Substitutions in a minibinder against a VOC domain-containing protein

The target was a VOC domain-containing protein, or possibly one domain of it.

Target sequence: MACRIGELVLGCREPEVLARFWCEVLDFVVLGREEDGSMEIGPREGFGGPQPTLFLSRRDEPEKGKSRLHIDVNATDRDQDAELERLLKLGARPADIGQTGQEQWHVLADPEGNEFCLLKARLNPL

Starting binder sequence: MELEALPVKMEDDETDDQAFLKGHAILEALQDEYGPNQVIPIAIEIVEDKDGDLYLVVIFYTN

Predicted structure:
Amino acid sequence: MACRIGELVLGCREPEVLARFWCEVLDFVVLGREEDGSMEIGPREGFGGPQPTLFLSRRDEPEKGKSRLHIDVNATDRDQDAELERLLKLGARPADIGQTGQEQWHVLADPEGNEFCLLKARLNPL
Amino acid sequence: MELEALPVKMEDDETDDQAFLKGHAILEALQDEYGPNQVIPIAIEIVEDKDGDLYLVVIFYTN
């Protein structure tokens, strides 16, 4: 008997901006909005499926502690180079956290500077 | 599918950035070893236990 991860939480200043980005990246839709402006995004079938949903938790000021969460993704319907190009067009930017440049994966930042990684492998679509 | 959470204690002089790079490398290596559709990455998180020790937690599903 065990738990499942149902939802990841990402703090943000502008949930609508991040929702637009991450919905395009992950093929997610908006599942709900909170009175404080926070938003939940996820697959069309909603919470409880094989993928965790993503809760964009609105915060009035940047955290004093650094975000300590990196989301890792893989391409599905195209190769890694084509997926990298797509992510950059969506608003991702390259991020430098000390990688050598010899790695087969890419460290990127979302529109609010949250770092994430596009790994080498290509997965089957869900 | 089974959820896996692999905690790795951070070294005393390791920065958050160094830990994240290690975590990305671990996920890449797991996918290389077991096959891409056998290891589905979710995230990497740095956490602190009650004693102040830092851990890199690599989170993924296995098939």

Every structure and every effect on binding described here came from computation, not from experiment.

The first candidate carried H24N, E28D and V39S, and came out behind the starting design in the prediction. On the binder's helix, His24 had hydrogen-bonded to the target's His70 and Asp72. The shorter Asn24 kept only its packing on the target's Trp105 and Cys117. Asp28 formed a salt bridge with target Lys120 but lost the hydrogen bond to its backbone, while position 39 had hardly been in contact. Lost reach at 24 may have contributed. The starting design remained the baseline.

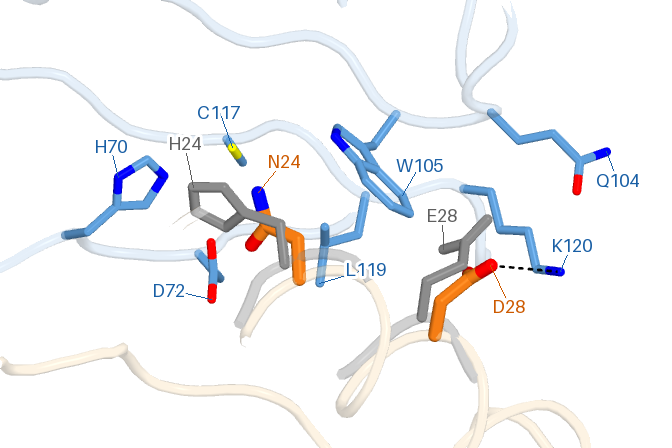
H24N and E28D near target His70, Asp72, Trp105 and Lys120, with old side chains in gray, new ones in orange and target residues in blue. Throughout, dashed lines are the polar contacts of just the one model drawn; only those that persist from model to model count as bonds in the text.

With I44V and I46L, computed binding was essentially unchanged, and neither was kept. Both positions lay on the binder's second strand, which paired with the target's His70 and Arg68 through backbone hydrogen bonds. Those bonds survived, which probably explains why similar aliphatic side chains were tolerated.

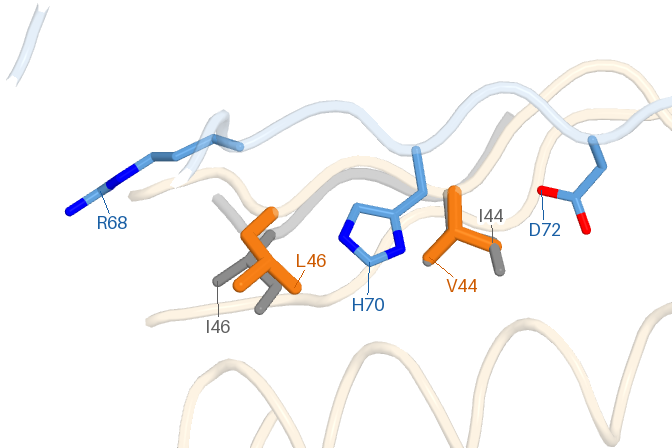
I44V and I46L beside target Arg68, His70 and Asp72.

Predicted binding was weaker for L27R, P41F and I46E, which were discarded. The binder's Leu27 and Pro41 had both rested against target Asp72, and its Ile46 against Arg68. The new charges might have seemed complementary, but no reliable pose emerged, so any crowding by the arginine or phenylalanine remained conjecture.

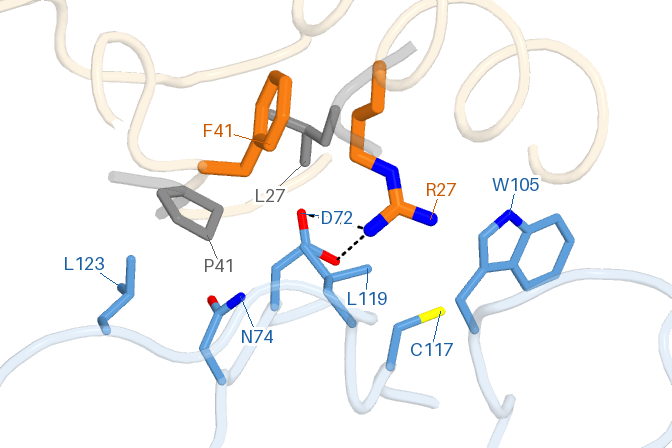
P41F and L27R near target Asp72, Asn74 and Leu119.

The combination of L3R, E28L and Q31D came out far behind in the prediction and was dropped. Leu3, on the binder's first strand, had touched target Ile5. On the helix, Glu28 and Gln31 had hydrogen-bonded to the target's Lys120 backbone and Asn74, respectively. Leucine cannot make such a side-chain bond and aspartate has less reach, but the new placement was too uncertain to confirm either explanation.

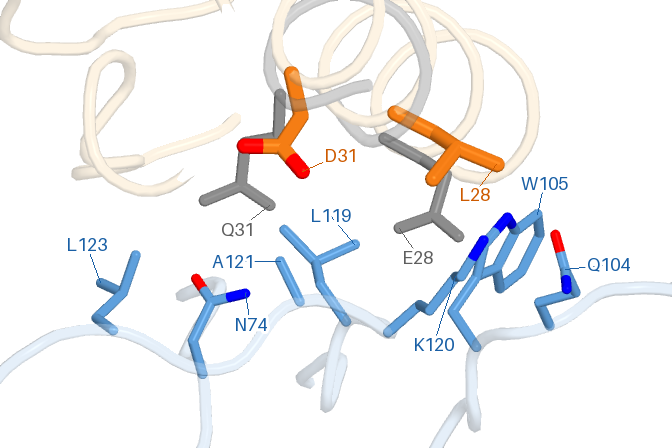
E28L and Q31D, laid onto the earlier design's pose, near target Asn74, Trp105 and Lys120.

Computed binding went down sharply with D17M, E28P and Y61N, and the baseline stood. Methionine removed the charge with which binder Asp17 had paired with target Lys66. Proline risked distorting the helix, and asparagine replaced a tyrosine that had bonded to the backbone of target Ile5. Without a dependable model of the complex, these causes could not be separated.

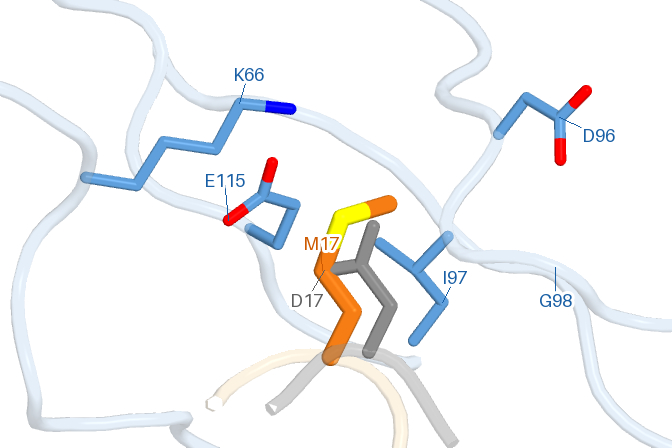
D17M near target Lys66, Ile97 and Glu115.

D17E with F20M was predicted to diminish binding greatly, so neither was retained. Binder Phe20 had lain against the target's Arg68, Leu69 and His70, and methionine exchanged its flat ring for a flexible chain. Glutamate preserved the charge at 17 but extended it, in a spot near the target's similarly charged Glu115. Either could have mattered, as the pose was unresolved.

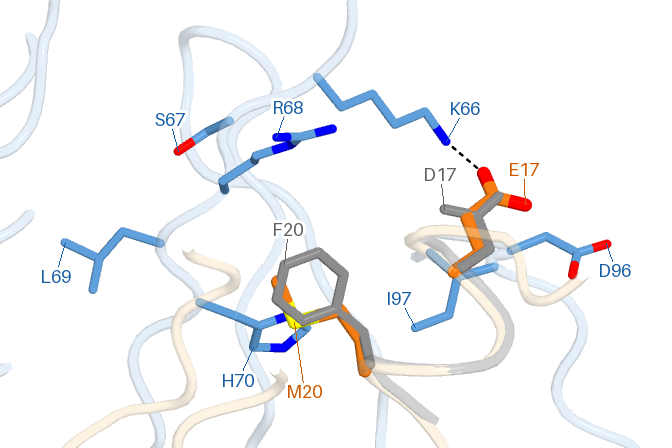
F20M and D17E near target Lys66, Arg68, Leu69 and His70.

For L3E, L21Q and I44T, the predicted effect was positive. On the binder's helix, Leu21 had offered only packing, against the target's Ile97 to Gln99 loop. Gln21 kept much of that and added hydrogen bonds to target Glu103 and Trp105. Binder Glu3 reached target Arg4 and bonded to the Ile5 backbone, while Thr44 retained the strand pairing and gained a backbone hydrogen bond to target Asp72. These polar contacts plausibly helped as a group, and all three substitutions entered the new baseline.

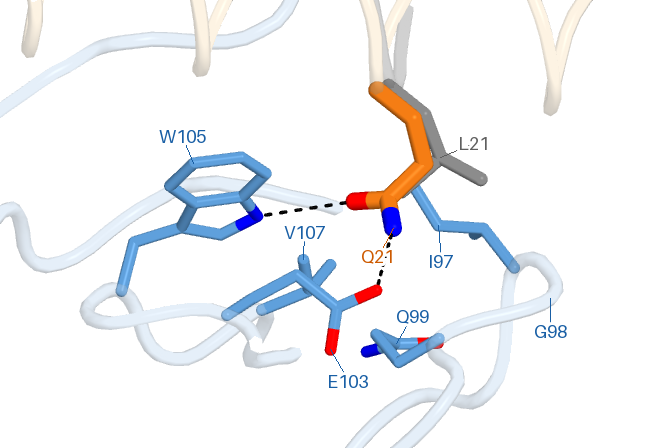
L21Q beside target Ile97, Gln99, Glu103 and Trp105.

Q31E, E45Q and I59V made predicted binding much weaker and were set aside. Binder Gln31 had bonded to target Asn74, and glutamate, though similar in shape, lacks its hydrogen-bond donor. The binder's Glu45 and Ile59 had packed against target Leu69 and Ile5, respectively. The variant could not be placed reliably, leaving so large an effect from modest changes unexplained.

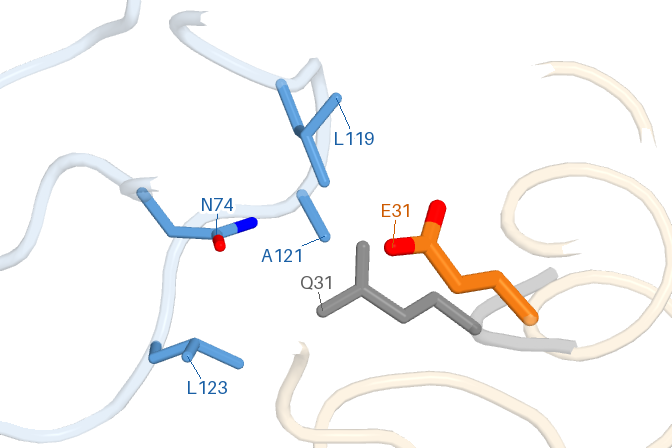
Q31E near target Asn74, Leu119 and Ala121.

The next candidate, F20H, E28F and P41N, fell far behind in the prediction and was not adopted. It made the binder's ring beside target His70 more polar, removed the carboxylate near target Lys120, and replaced the rigid proline lying on target Asp72, Asn74 and Leu119. Several contacts were thus at risk, and no trustworthy pose showed which mattered.

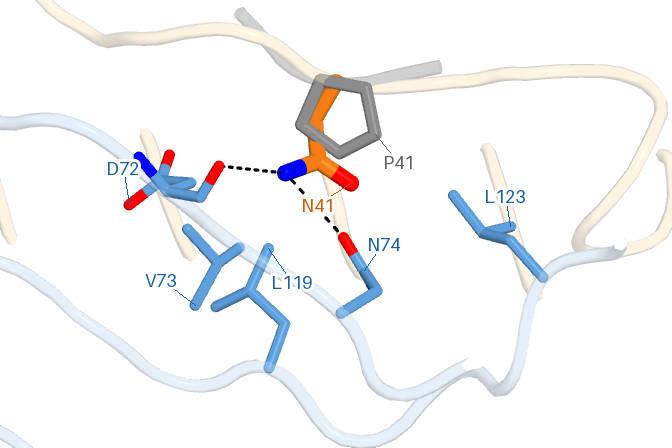
P41N near target Asp72, Asn74 and Leu119.

The predicted effect of D17N, T44V and I59N was strongly negative, and the baseline was unchanged. Binder Asn17 could not form a salt bridge with target Lys66, and Asn59 put a polar group where isoleucine had met target Ile5. Valine at 44 had been tolerated earlier, making the other two likelier causes, although the binding geometry was uncertain.

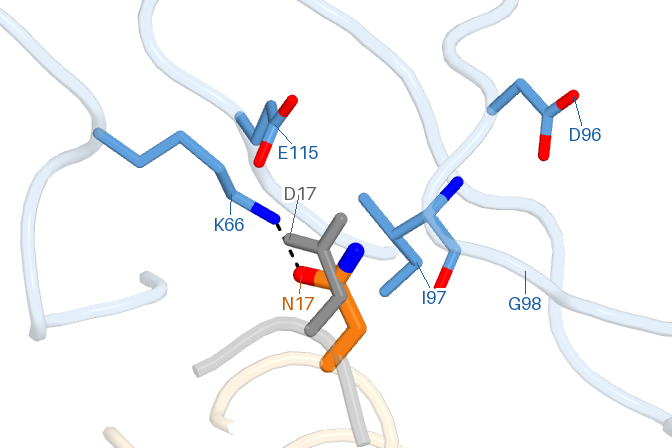
D17N near target Lys66, Ile97 and Glu115.

E3Y, Q21L and H24Y together left computed binding about level and were not carried forward. Binder Tyr24 kept the hydrogen bond to target His70, lost the one to Trp105, and extended its packing to Asp72 and Val107. Meanwhile, binder Tyr3 and Leu21 still packed but gave up their predecessors' hydrogen bonds. Gains and losses may have cancelled.

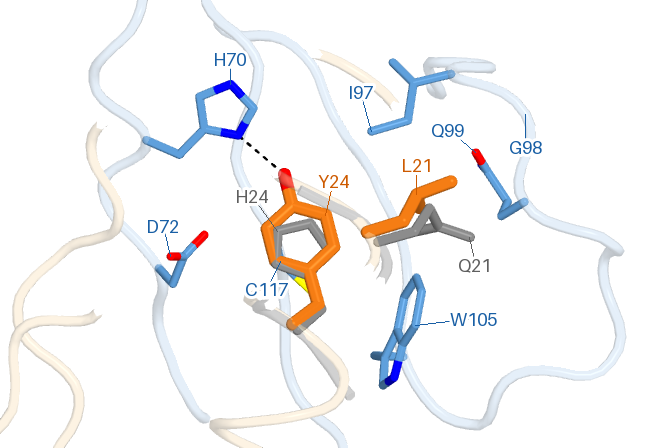
H24Y and Q21L near target His70, Asp72, Ile97 and Trp105.

With P36Y and A43L, computed binding dropped steeply, and both were rejected. Binder Pro36, in a loop, had only grazed target Ala121 to Leu123. Binder Ala43, on the pairing strand, had lightly touched target Leu8 and Leu69 to Asp72. Light contact need not mean spare room, and the bulkier residues may not have fitted, though no convincing pose was obtained.

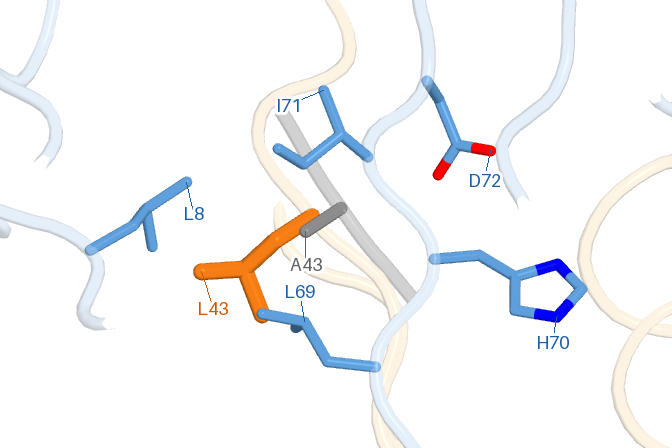
A43L, laid onto the earlier design's pose, near target Leu8, Leu69 and Ile71.

N37Q and A43N also came out far behind in the prediction and went no further. Glutamine lengthened the binder loop residue that had bonded to the backbone of target Asn124. The pose was again unreliable. Both candidates that enlarged binder Ala43 had now fared badly, suggesting a tight space, but each had carried another substitution.

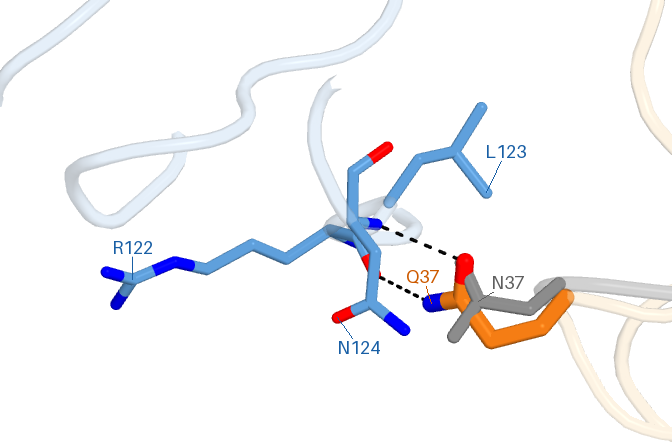
N37Q near target Arg122, Leu123 and Asn124.

Predicted binding was weaker with E3P and N37R, so the baseline held. Binder Pro3 only brushed target Cys3 and Arg4, losing the packing and hydrogen bond that glutamate had made with Ile5. Binder Arg37 still bonded to target Asn124, but no longer to its backbone, and left Leu123. Thinner contact at both sites was a reasonable explanation.

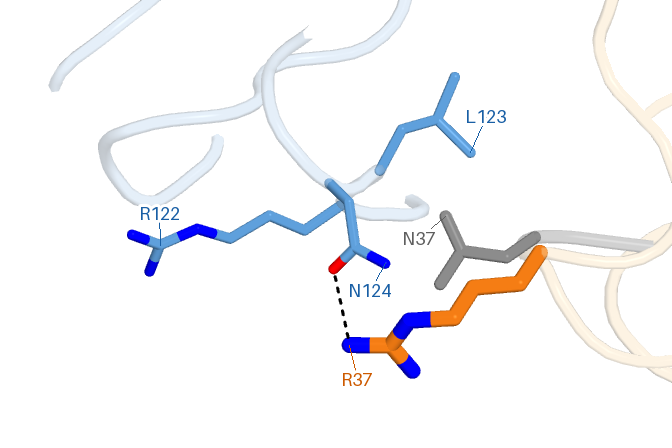
N37R beside target Arg122, Leu123 and Asn124.

Q31R, N37D and L54E were predicted to diminish binding severely and were not kept. They put charges on the binder's neutral partners of target Asn74 and Asn124, and on a third-strand position that had scarcely met target Arg68. The amides may have suited their sites better, but the complex was too poorly defined to tell.

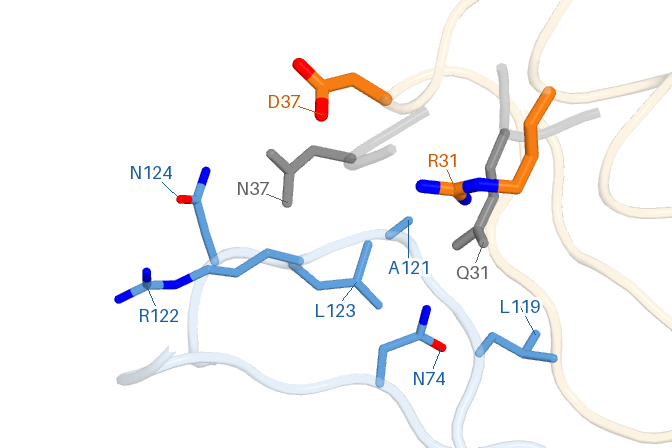
Q31R and N37D near target Asn74, Leu123 and Asn124.

With M1G and H24Y, computed binding went up substantially, and this candidate became the baseline. Binder Met1 had barely reached target Pro50, and glycine made no lasting contact. Binder Tyr24 again bonded to target His70 and packed on Asp72, Trp105, Val107 and Cys117. This time binder Glu3 and Gln21 were present, and Gln21 traded its bond to target Glu103 for one to the Ile97 backbone. The larger ring probably filled the site better, though its effect was not isolated from M1G.

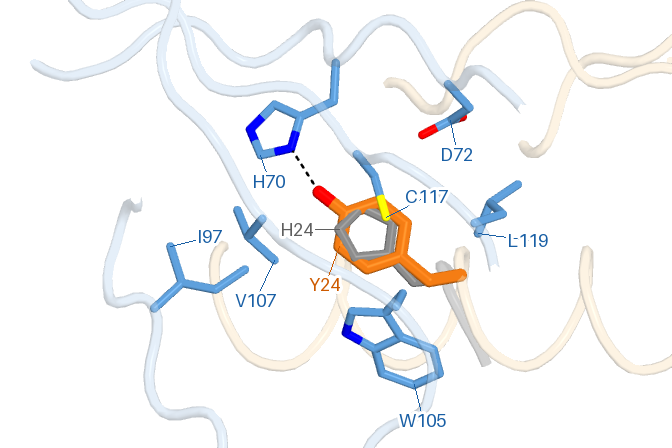
H24Y among target His70, Asp72, Trp105, Val107 and Cys117.

Q21M with I59L finished roughly even in the prediction, and the baseline stayed. Binder Met21 packed along the same target loop and Trp105 but lost glutamine's hydrogen bonds, while binder Leu59 sat more firmly on target Ile5. Either those bonds were dispensable or the extra packing made up for them.

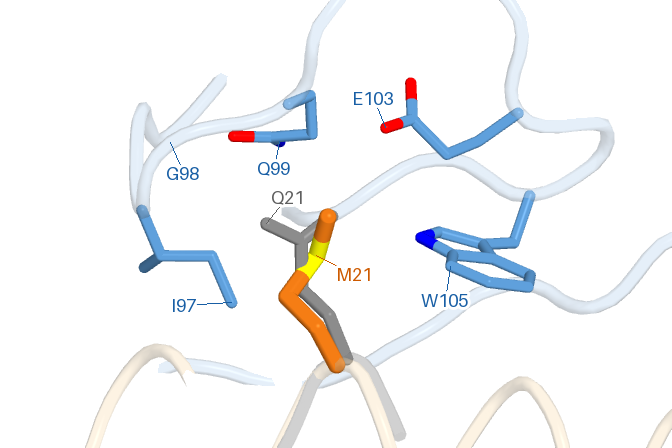
Q21M beside target Ile97, Gln99, Glu103 and Trp105.

P36A, E45L and I59L were predicted to boost binding, and all joined the baseline. Binder Ala36 touched the target as lightly as proline had. Binder Leu45 replaced a charged side chain against target Leu69, which binder Ala43 now also packed on, and Leu59 again met target Ile5. A better hydrophobic match was a plausible cause. Since I59L had appeared in a neutral candidate, it could not be credited alone.

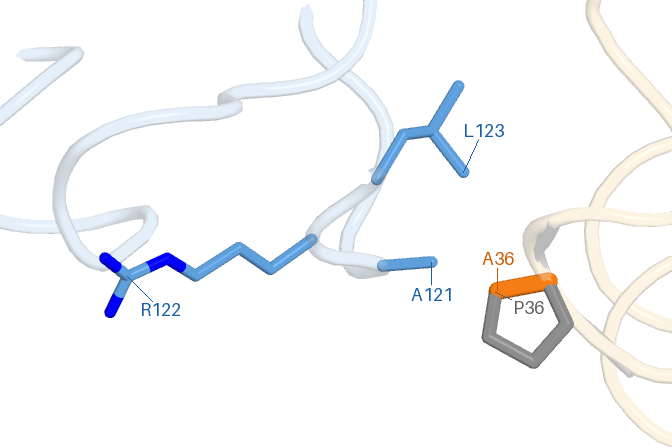
P36A near target Ala121, Arg122 and Leu123.

Predicted binding was far weaker with E3D, Y24F and I46F, which were discarded. Lacking the hydroxyl, binder Phe24 lost the hydrogen bond to target His70, as well as contact with Val107. Binder Asp3 lost glutamate's salt bridge to target Arg4, and Phe46 kept its backbone bond to target Arg68 but not its packing. Binder Asp17 also parted from target Lys66, suggesting that the helix had shifted.

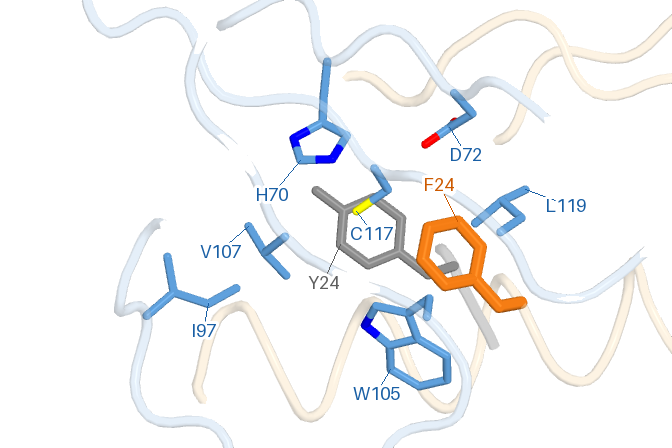
Y24F among target His70, Asp72, Trp105 and Val107.

The best design therefore carried M1G, L3E, L21Q, H24Y, P36A, I44T, E45L and I59L. It had a confidently modelled interface and came out far ahead of the start in the prediction.

Final binder sequence: GEEEALPVKMEDDETDDQAFQKGYAILEALQDEYGANQVIPIATLIVEDKDGDLYLVVLFYTN

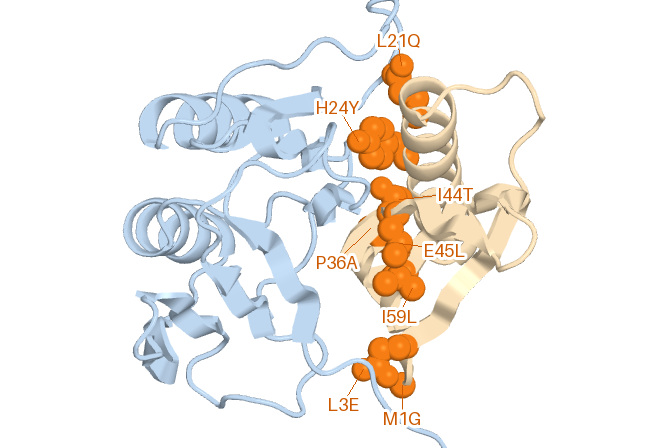
The final complex, with the target pale blue, the binder pale orange and side chains that differ from the start as orange spheres.

Overall, the predictions favored a binder whose strand paired through positions 42, 44 and 46 with the backbone of target Asp72, His70 and Arg68. Along that strand they favored Pro41, a small residue at 43, threonine or a branched aliphatic residue at 44, and aliphatic side chains at 45 and 46. On the helix, the preferred arrangement was tyrosine at 24, bonding to target His70 and packing on Trp105, supported by Phe20 and Gln21, although position 21 seemed to tolerate nonpolar residues.

Around this core, the predictions favored acidic binder residues at 3, 16, 17, 28 and 32, facing the target's Arg4, Arg68, Lys66 and Lys120. They also favored neutral amides at 31 and 37 for target Asn74 and Asn124, and leucine at 59 against target Ile5. They argued against enlarging binder position 43, losing the His70 bond at 24, charging 31 or 37, and replacing Asp17, Phe20, Glu28 or Pro41. Because every candidate combined substitutions, each preference remained an inference.